# Reading a minibinder's interface with magnesium chelatase ChlI, edit by edit

The starting design is a 63-residue minibinder with a short strand and two helices, and the calculation finds no settled way for it to sit on its target. That target is the ChlI subunit of a bacterial magnesium chelatase, possibly just one domain of it. All structures and binding changes described here are computed predictions, not measurements.

Target sequence: MISKLRSSALLGVDAFIVEVEVYVSNGLPSFNIVGLPDTAIQESRERVRSALKNAEYHFPMQRITVNLAPADVKKEGPALDLPIAIGVLIANEQMEAIPFKDFIIIGELSLNGSIRPTLRKCS

Starting binder sequence: PPDIEALDFGRDEEMRRAVEELVRRARELGDEDIGAYEVRVVDRPNLTARDAVETFREAWRAR

Computed backbone of the complex, before any changes:
Amino acid sequence: MISKLRSSALLGVDAFIVEVEVYVSNGLPSFNIVGLPDTAIQESRERVRSALKNAEYHFPMQRITVNLAPADVKKEGPALDLPIAIGVLIANEQMEAIPFKDFIIIGELSLNGSIRPTLRKCS
Amino acid sequence: PPDIEALDFGRDEEMRRAVEELVRRARELGDEDIGAYEVRVVDRPNLTARDAVETFREAWRAR
Repeated sequence: MISKLRSSALLGVDAFIVEVEVYVSNGLPSFNIVGLPDTAIQESRERVRSALKNAEYHFPMQRITVNLAPADVKKEGPALDLPIAIGVLIANEQMEAIPFKDFIIIGELSLNGSIRPTLRKCS
Repeated sequence: PPDIEALDFGRDEEMRRAVEELVRRARELGDEDIGAYEVRVVDRPNLTARDAVETFREAWRAR
């Protein structure tokens, strides 16, 4: 099953659209993110897994692949957590896609399942 | 640590402004795809993933 959501990231001071595509298929359980994720985005896997379980959603014991398009632009930071989580739920058929299709979705998840403020470096 | 201020208002505000500008420019150019989007930034404390999902569902129902 596949879901497609739109999110955004910054390139300098300008925003660009990030397509968050989630594939859930049969196979050995795995959770992989492709499309030039940075370290913080690789950590999104654990935040998403924990947040969905703590919110009493089912986290699929299947093969999960997340693609972040455009593939050749580095994506930074944890603001993609929420669209990835929603994408997993849609691709696993736990919810319908229609409520989300007209939104650009941005959000960070904490390990306990709550949304947390993003951090800013103080200068 | 308190010096960091776990509340990143500046970065969230910068990202929100940049995305809103992206959508605004798309609307001016007649882009019926990008110009139709609504920006939703979910950064309130204690909001669960279930609460965020319901926030989007409520916003969709209200249209």

Each trial edits the running best, initially the starting design, and is compared with it.

## Trial 1: D33W

The binder's loop residue Asp33, with no reliable contacts to assign, becomes tryptophan. Predicted binding is reduced. The variant cannot be placed reliably either, so contacts offer no explanation.

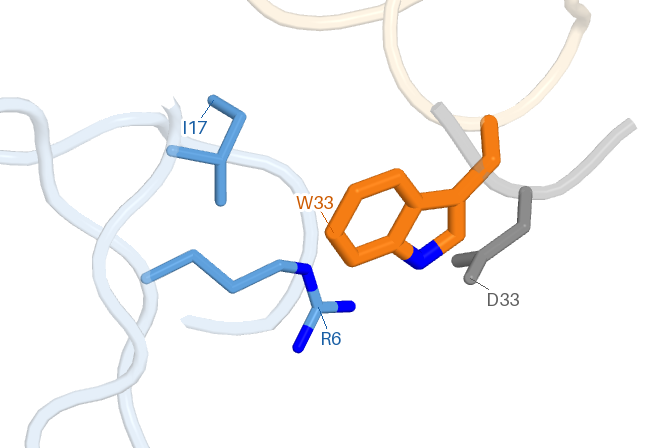
D33W near target Arg6 and Ile17, with the old side chain gray, the new one orange and target residues blue. Only one of the repeated predictions is pictured each time, with dashes for its possible hydrogen bonds; a bond that most other predictions lack is treated as absent in the text.

## Trial 2: Y37Q

Glutamine replaces the binder's Tyr37, another loop residue with unknown partners. Predicted binding is essentially unchanged. The placement stays uncertain, and the tyrosine is kept.

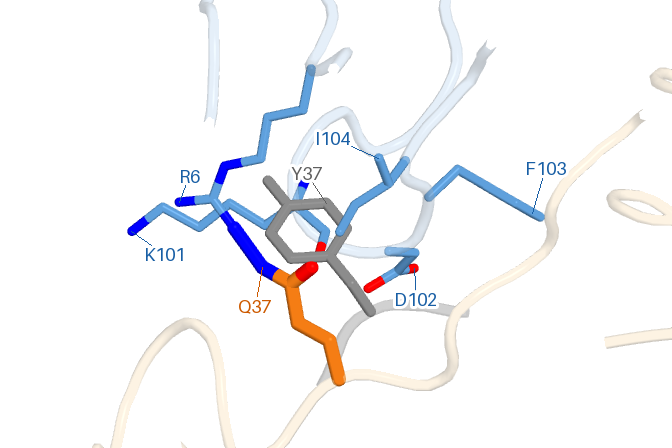
Y37Q with target Arg6 and Lys101 through Ile104.

## Trial 3: I34M and F56W

The binder's loop residue Ile34 becomes methionine, and Phe56 in its second helix becomes tryptophan; neither has defined contacts. The calculation disfavors the pair. No dependable interface emerges, and neither edit can be blamed alone.

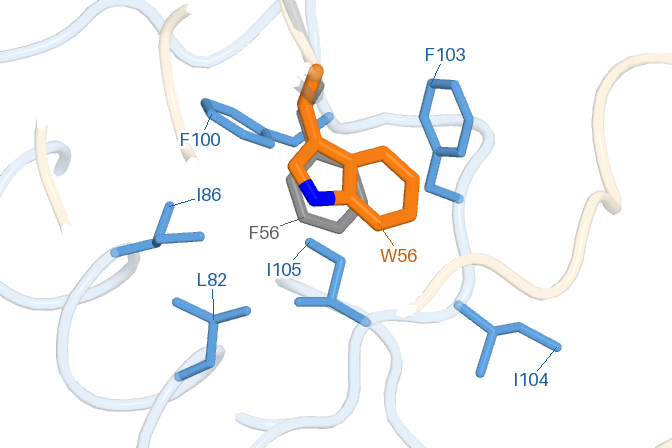
F56W among target Leu82, Ile86, Phe100, Phe103 and Ile105.

## Trial 4: R50D

This edit reverses the charge of Arg50, a residue of the binder's second helix whose partners are unresolved. It is predicted to weaken binding. With the binder still unplaced, the cause is unclear.

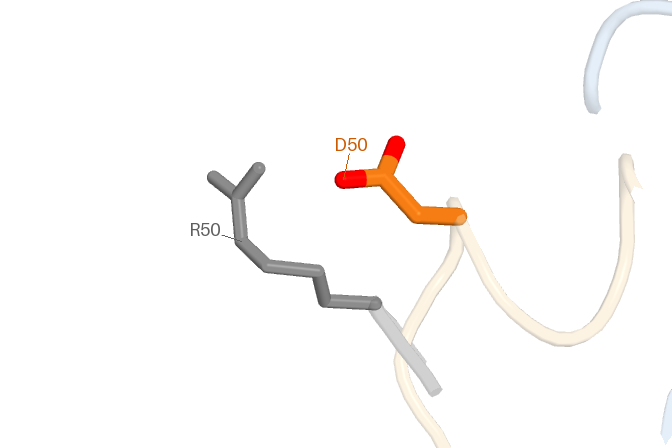
R50D, with the old binder laid onto the new pose and no target residue near enough to draw.

## Trial 5: I4K

Lysine replaces Ile4, which sits in the binder's strand without assignable contacts. Predicted binding is improved, and I4K enters the running best.

The binder now adopts a defined position, with its Lys4 against target Asp102 and near target Arg6. Attraction to the aspartate may outweigh repulsion from the arginine, although no salt bridge is modelled.

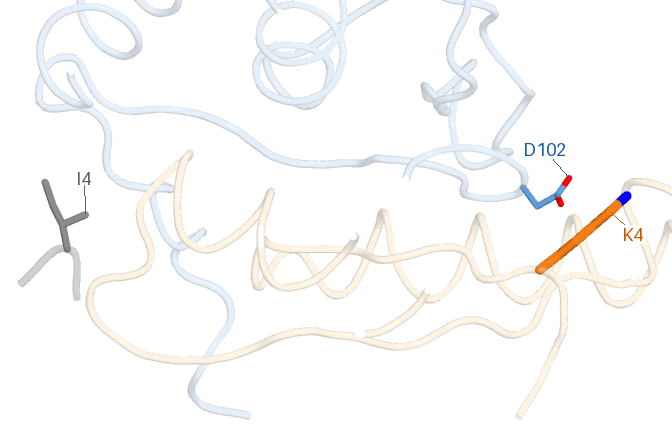
I4K beside target Asp102, with the old binder laid onto the new pose.

## Trial 6: T48V

The binder's loop residue Thr48, which only grazes target Gly113, Ser114 and Ile115, becomes valine. The result is a large predicted loss.

The binder no longer docks convincingly. Valine keeps threonine's shape but lacks its hydroxyl, which may stabilize the start of the binder's second helix. Threonine often caps helices in this way.

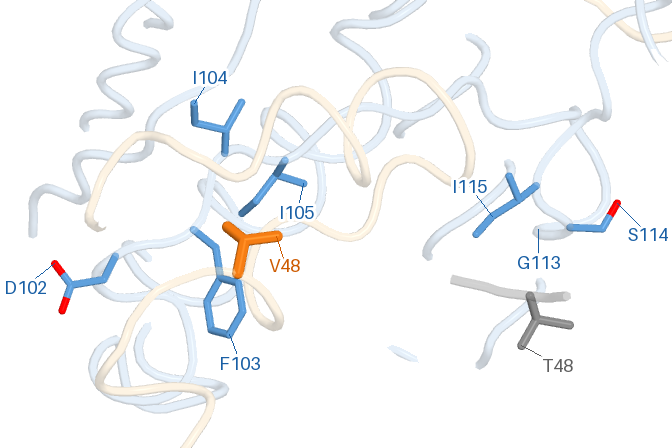
T48V laid onto the earlier design's pose, with target Asp102 through Ile105 and Gly113 through Ile115.

## Trial 7: K4M

Methionine replaces the binder's Lys4, the neighbor of target Asp102 and Arg6. This is predicted to diminish binding.

Met4 finds no lasting partner. The backbone hydrogen bond from binder Leu7 to target Ile106 disappears, as does the contact of binder Asp12 with target Thr118. Since isoleucine and methionine both trail lysine, its charged tip probably matters.

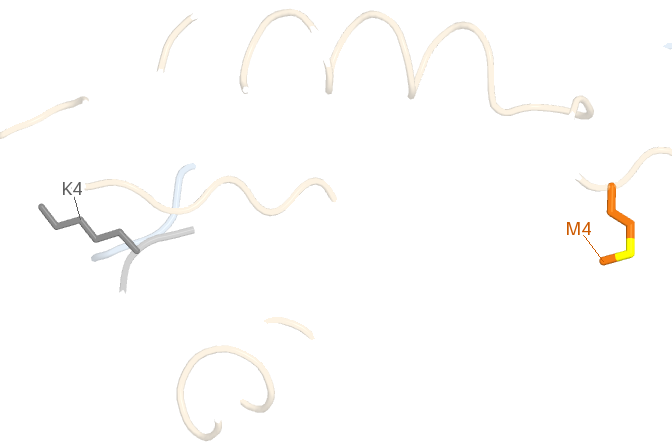
K4M, with the old binder laid onto the new pose and no target residue within drawing range.

## Trial 8: R50L

The binder's Arg50, which hydrogen-bonds to the backbone of target Ala55 and rests against target Tyr57, becomes leucine. Predicted binding is reduced.

Leucine keeps the tyrosine contact but cannot make the hydrogen bond, a likely source of the loss. Binder Asp12 also leaves target Thr118.

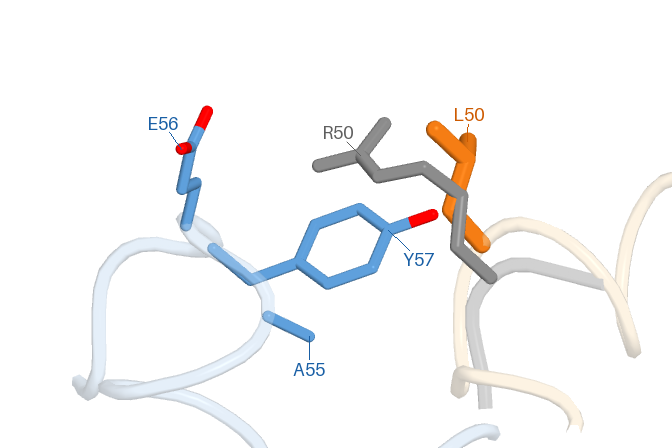
R50L with target Ala55, Glu56 and Tyr57.

## Trial 9: A18L and R63M

Ala18, in the binder's first helix and against target Ala15, becomes leucine. The binder's terminal Arg63, against target Phe103, becomes methionine. Together they are strongly disfavored by the calculation.

The complex loses its defined arrangement. Leucine may crowd a space suited to alanine, but the two effects cannot be separated.

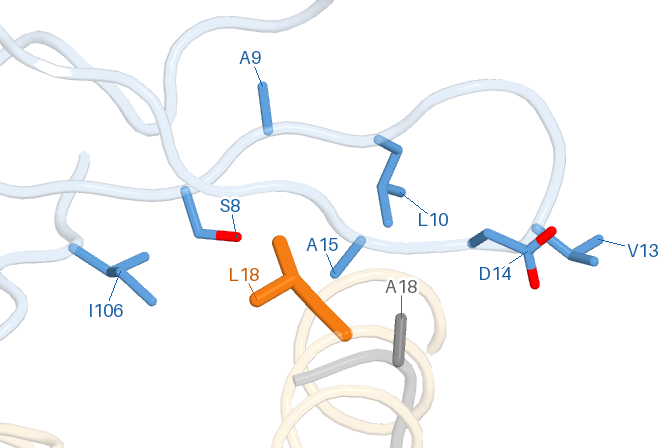
A18L laid onto the earlier design's pose, near target Ser8 through Leu10, Val13 through Ala15, and Ile106.

## Trial 10: R50D

Aspartate again replaces the binder's Arg50, this time in a design where it engages target Ala55 and Tyr57. Predicted binding is sharply reduced.

No reliable placement remains. Aspartate is short, cannot donate arginine's hydrogen bond and may be repelled by target Glu56, which could explain why it costs more than leucine.

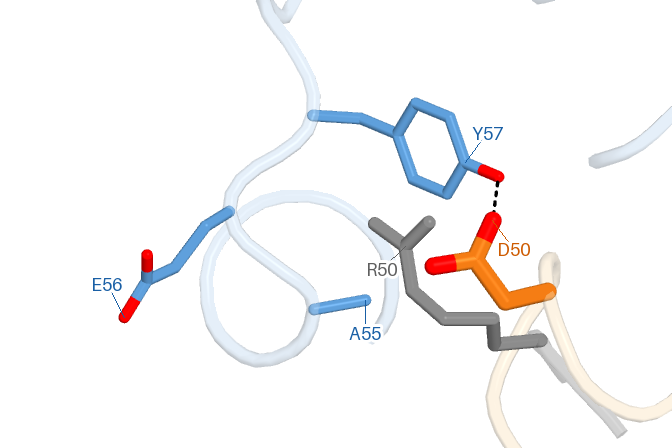
R50D with target Ala55, Glu56 and Tyr57.

## Trial 11: A49R

Arginine replaces Ala49 in the binder's second helix, whose backbone hydrogen-bonds to that of target Gly113. The edit is predicted to weaken binding greatly.

The binder's position becomes uncertain. Where two backbones approach so closely, a long charged side chain may not fit.

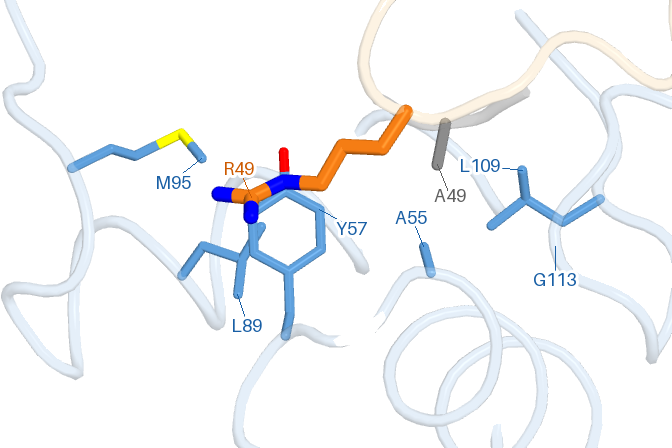
A49R laid onto the earlier design's pose, among target Ala55, Tyr57, Leu89, Met95, Leu109 and Gly113.

## Trial 12: W60Y

Trp60, in the binder's second helix and lying on target Ile98 and Pro99, becomes tyrosine. Predicted binding is about the same, so tryptophan stays.

Tyrosine covers both residues, suggesting that a smaller aromatic ring suffices, although binder Asp12 loses touch with target Thr118.

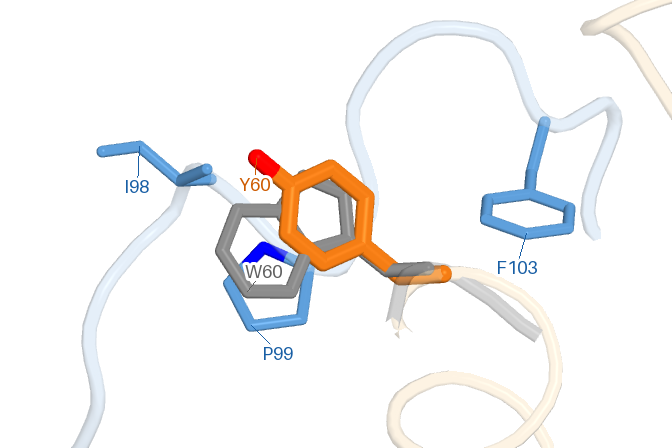
W60Y with target Ile98, Pro99 and Phe103.

## Trial 13: E21R and F56I

Glu21, in the binder's first helix with no consistent target partner, becomes arginine. The binder's Phe56, nestled among target Ile86, Phe100, Phe103 and Ile105, becomes isoleucine. The pair yields a predicted gain, and both edits join the running best.

Arg21 donates a hydrogen bond to the backbone of target Val13, while Ile56 retains the hydrophobic contacts except Ile86. The new bond, an easier fit for the smaller side chain, or both could be responsible.

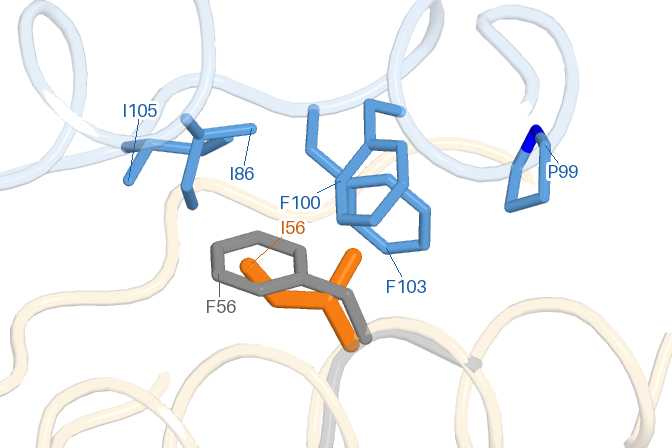
F56I among target Ile86, Pro99, Phe100, Phe103 and Ile105.

## Trial 14: T48I

Isoleucine replaces the binder's Thr48, still in light contact with target Gly113 through Ile115. A large predicted loss follows.

As with valine, the binder has no dependable position. Both replacements are branched like threonine but nonpolar, supporting the inference that the hydroxyl matters.

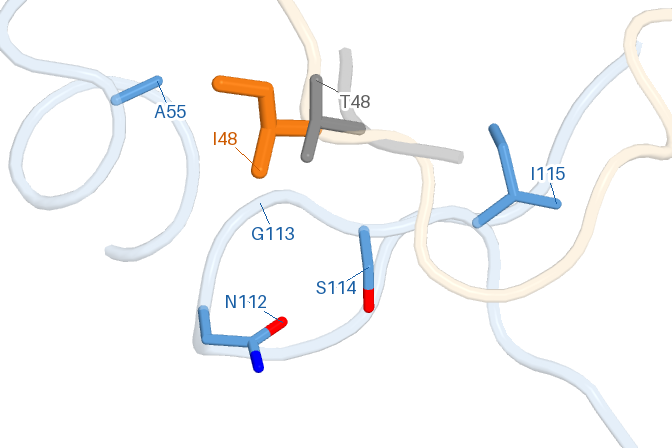
T48I with target Ala55 and Asn112 through Ile115.

## Trial 15: E14D

Glu14, in the binder's first helix and touching target Leu10, is shortened to aspartate. Predicted binding is effectively unchanged, and glutamate is retained. Asp14 makes no persistent contact, so the Leu10 interaction probably contributes little.

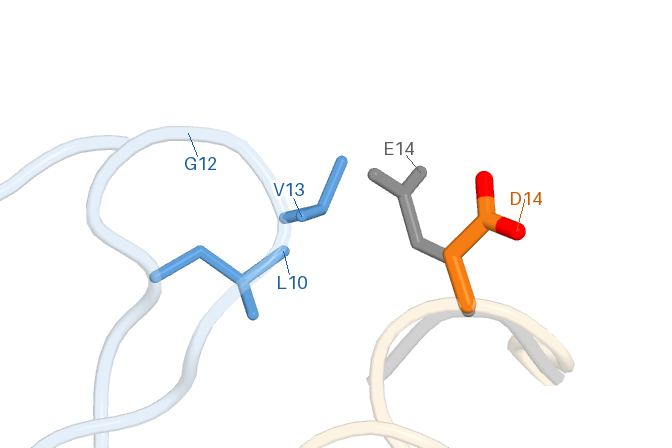
E14D with target Leu10, Gly12 and Val13.

## Trial 16: D8I

Asp8, in the binder's strand and against target Ile106, becomes isoleucine. This is predicted to boost binding substantially, and the edit is kept.

Ile8 meets the same partner, probably benefiting from a nonpolar match and isoleucine's preference for strands. Elsewhere, binder Tyr37 gains contact with target Lys101 and a hydrogen bond to its backbone, and binder Arg57 reaches target Glu96. Binder Met15 loses target Ser8, and binder Val53 loses target Ile86 and Phe100, so the effect may not be purely local.

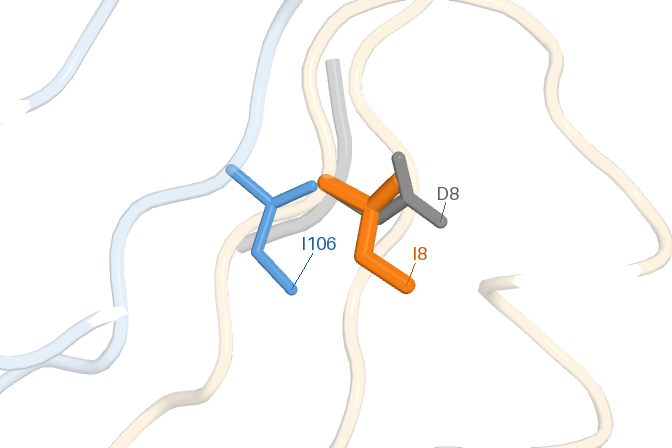
D8I beside target Ile106.

## The design with I4K, D8I, E21R and F56I

The overall best carries these four edits. Its interface is confidently modelled, and its predicted binding is greatly improved over the start.

Final binder sequence: PPDKEALIFGRDEEMRRAVERLVRRARELGDEDIGAYEVRVVDRPNLTARDAVETIREAWRAR

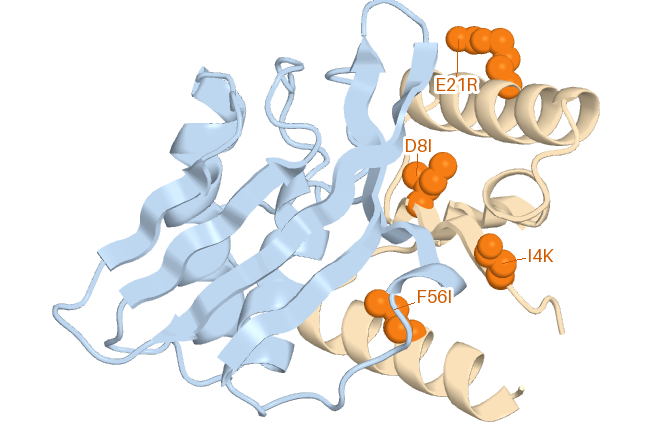
The whole final complex, with the target pale blue, the binder pale orange and side chains that differ from the start as orange spheres.

## What this target wants from a binder

The predictions favor a binder strand paired with the target's own: binder Glu5, Leu7 and Phe9 make backbone hydrogen bonds along target Asp102, Ile104 and Ile106. On this binder strand, lysine is preferred to isoleucine or methionine at position 4, and isoleucine to aspartate at position 8.

Nonpolar side chains flank the pairing. Binder Met15, Ala18 and Leu22 cover parts of target Ala9 through Ile17, while binder Ile56 and an aromatic residue at position 60 meet the patch around target Ile98 and Phe103. Binder arginines at positions 50 and 21 reach target backbone oxygens, though Arg21 and Ile56 are supported only as a pair.

The calculation disfavors replacing the binder's Thr48 with valine or isoleucine, Ala49 with arginine, or Arg50 with leucine or aspartate, as well as combining A18L with R63M. Around the start of the second helix, it favors keeping a hydroxyl, a small side chain and a long hydrogen-bond donor, in that order.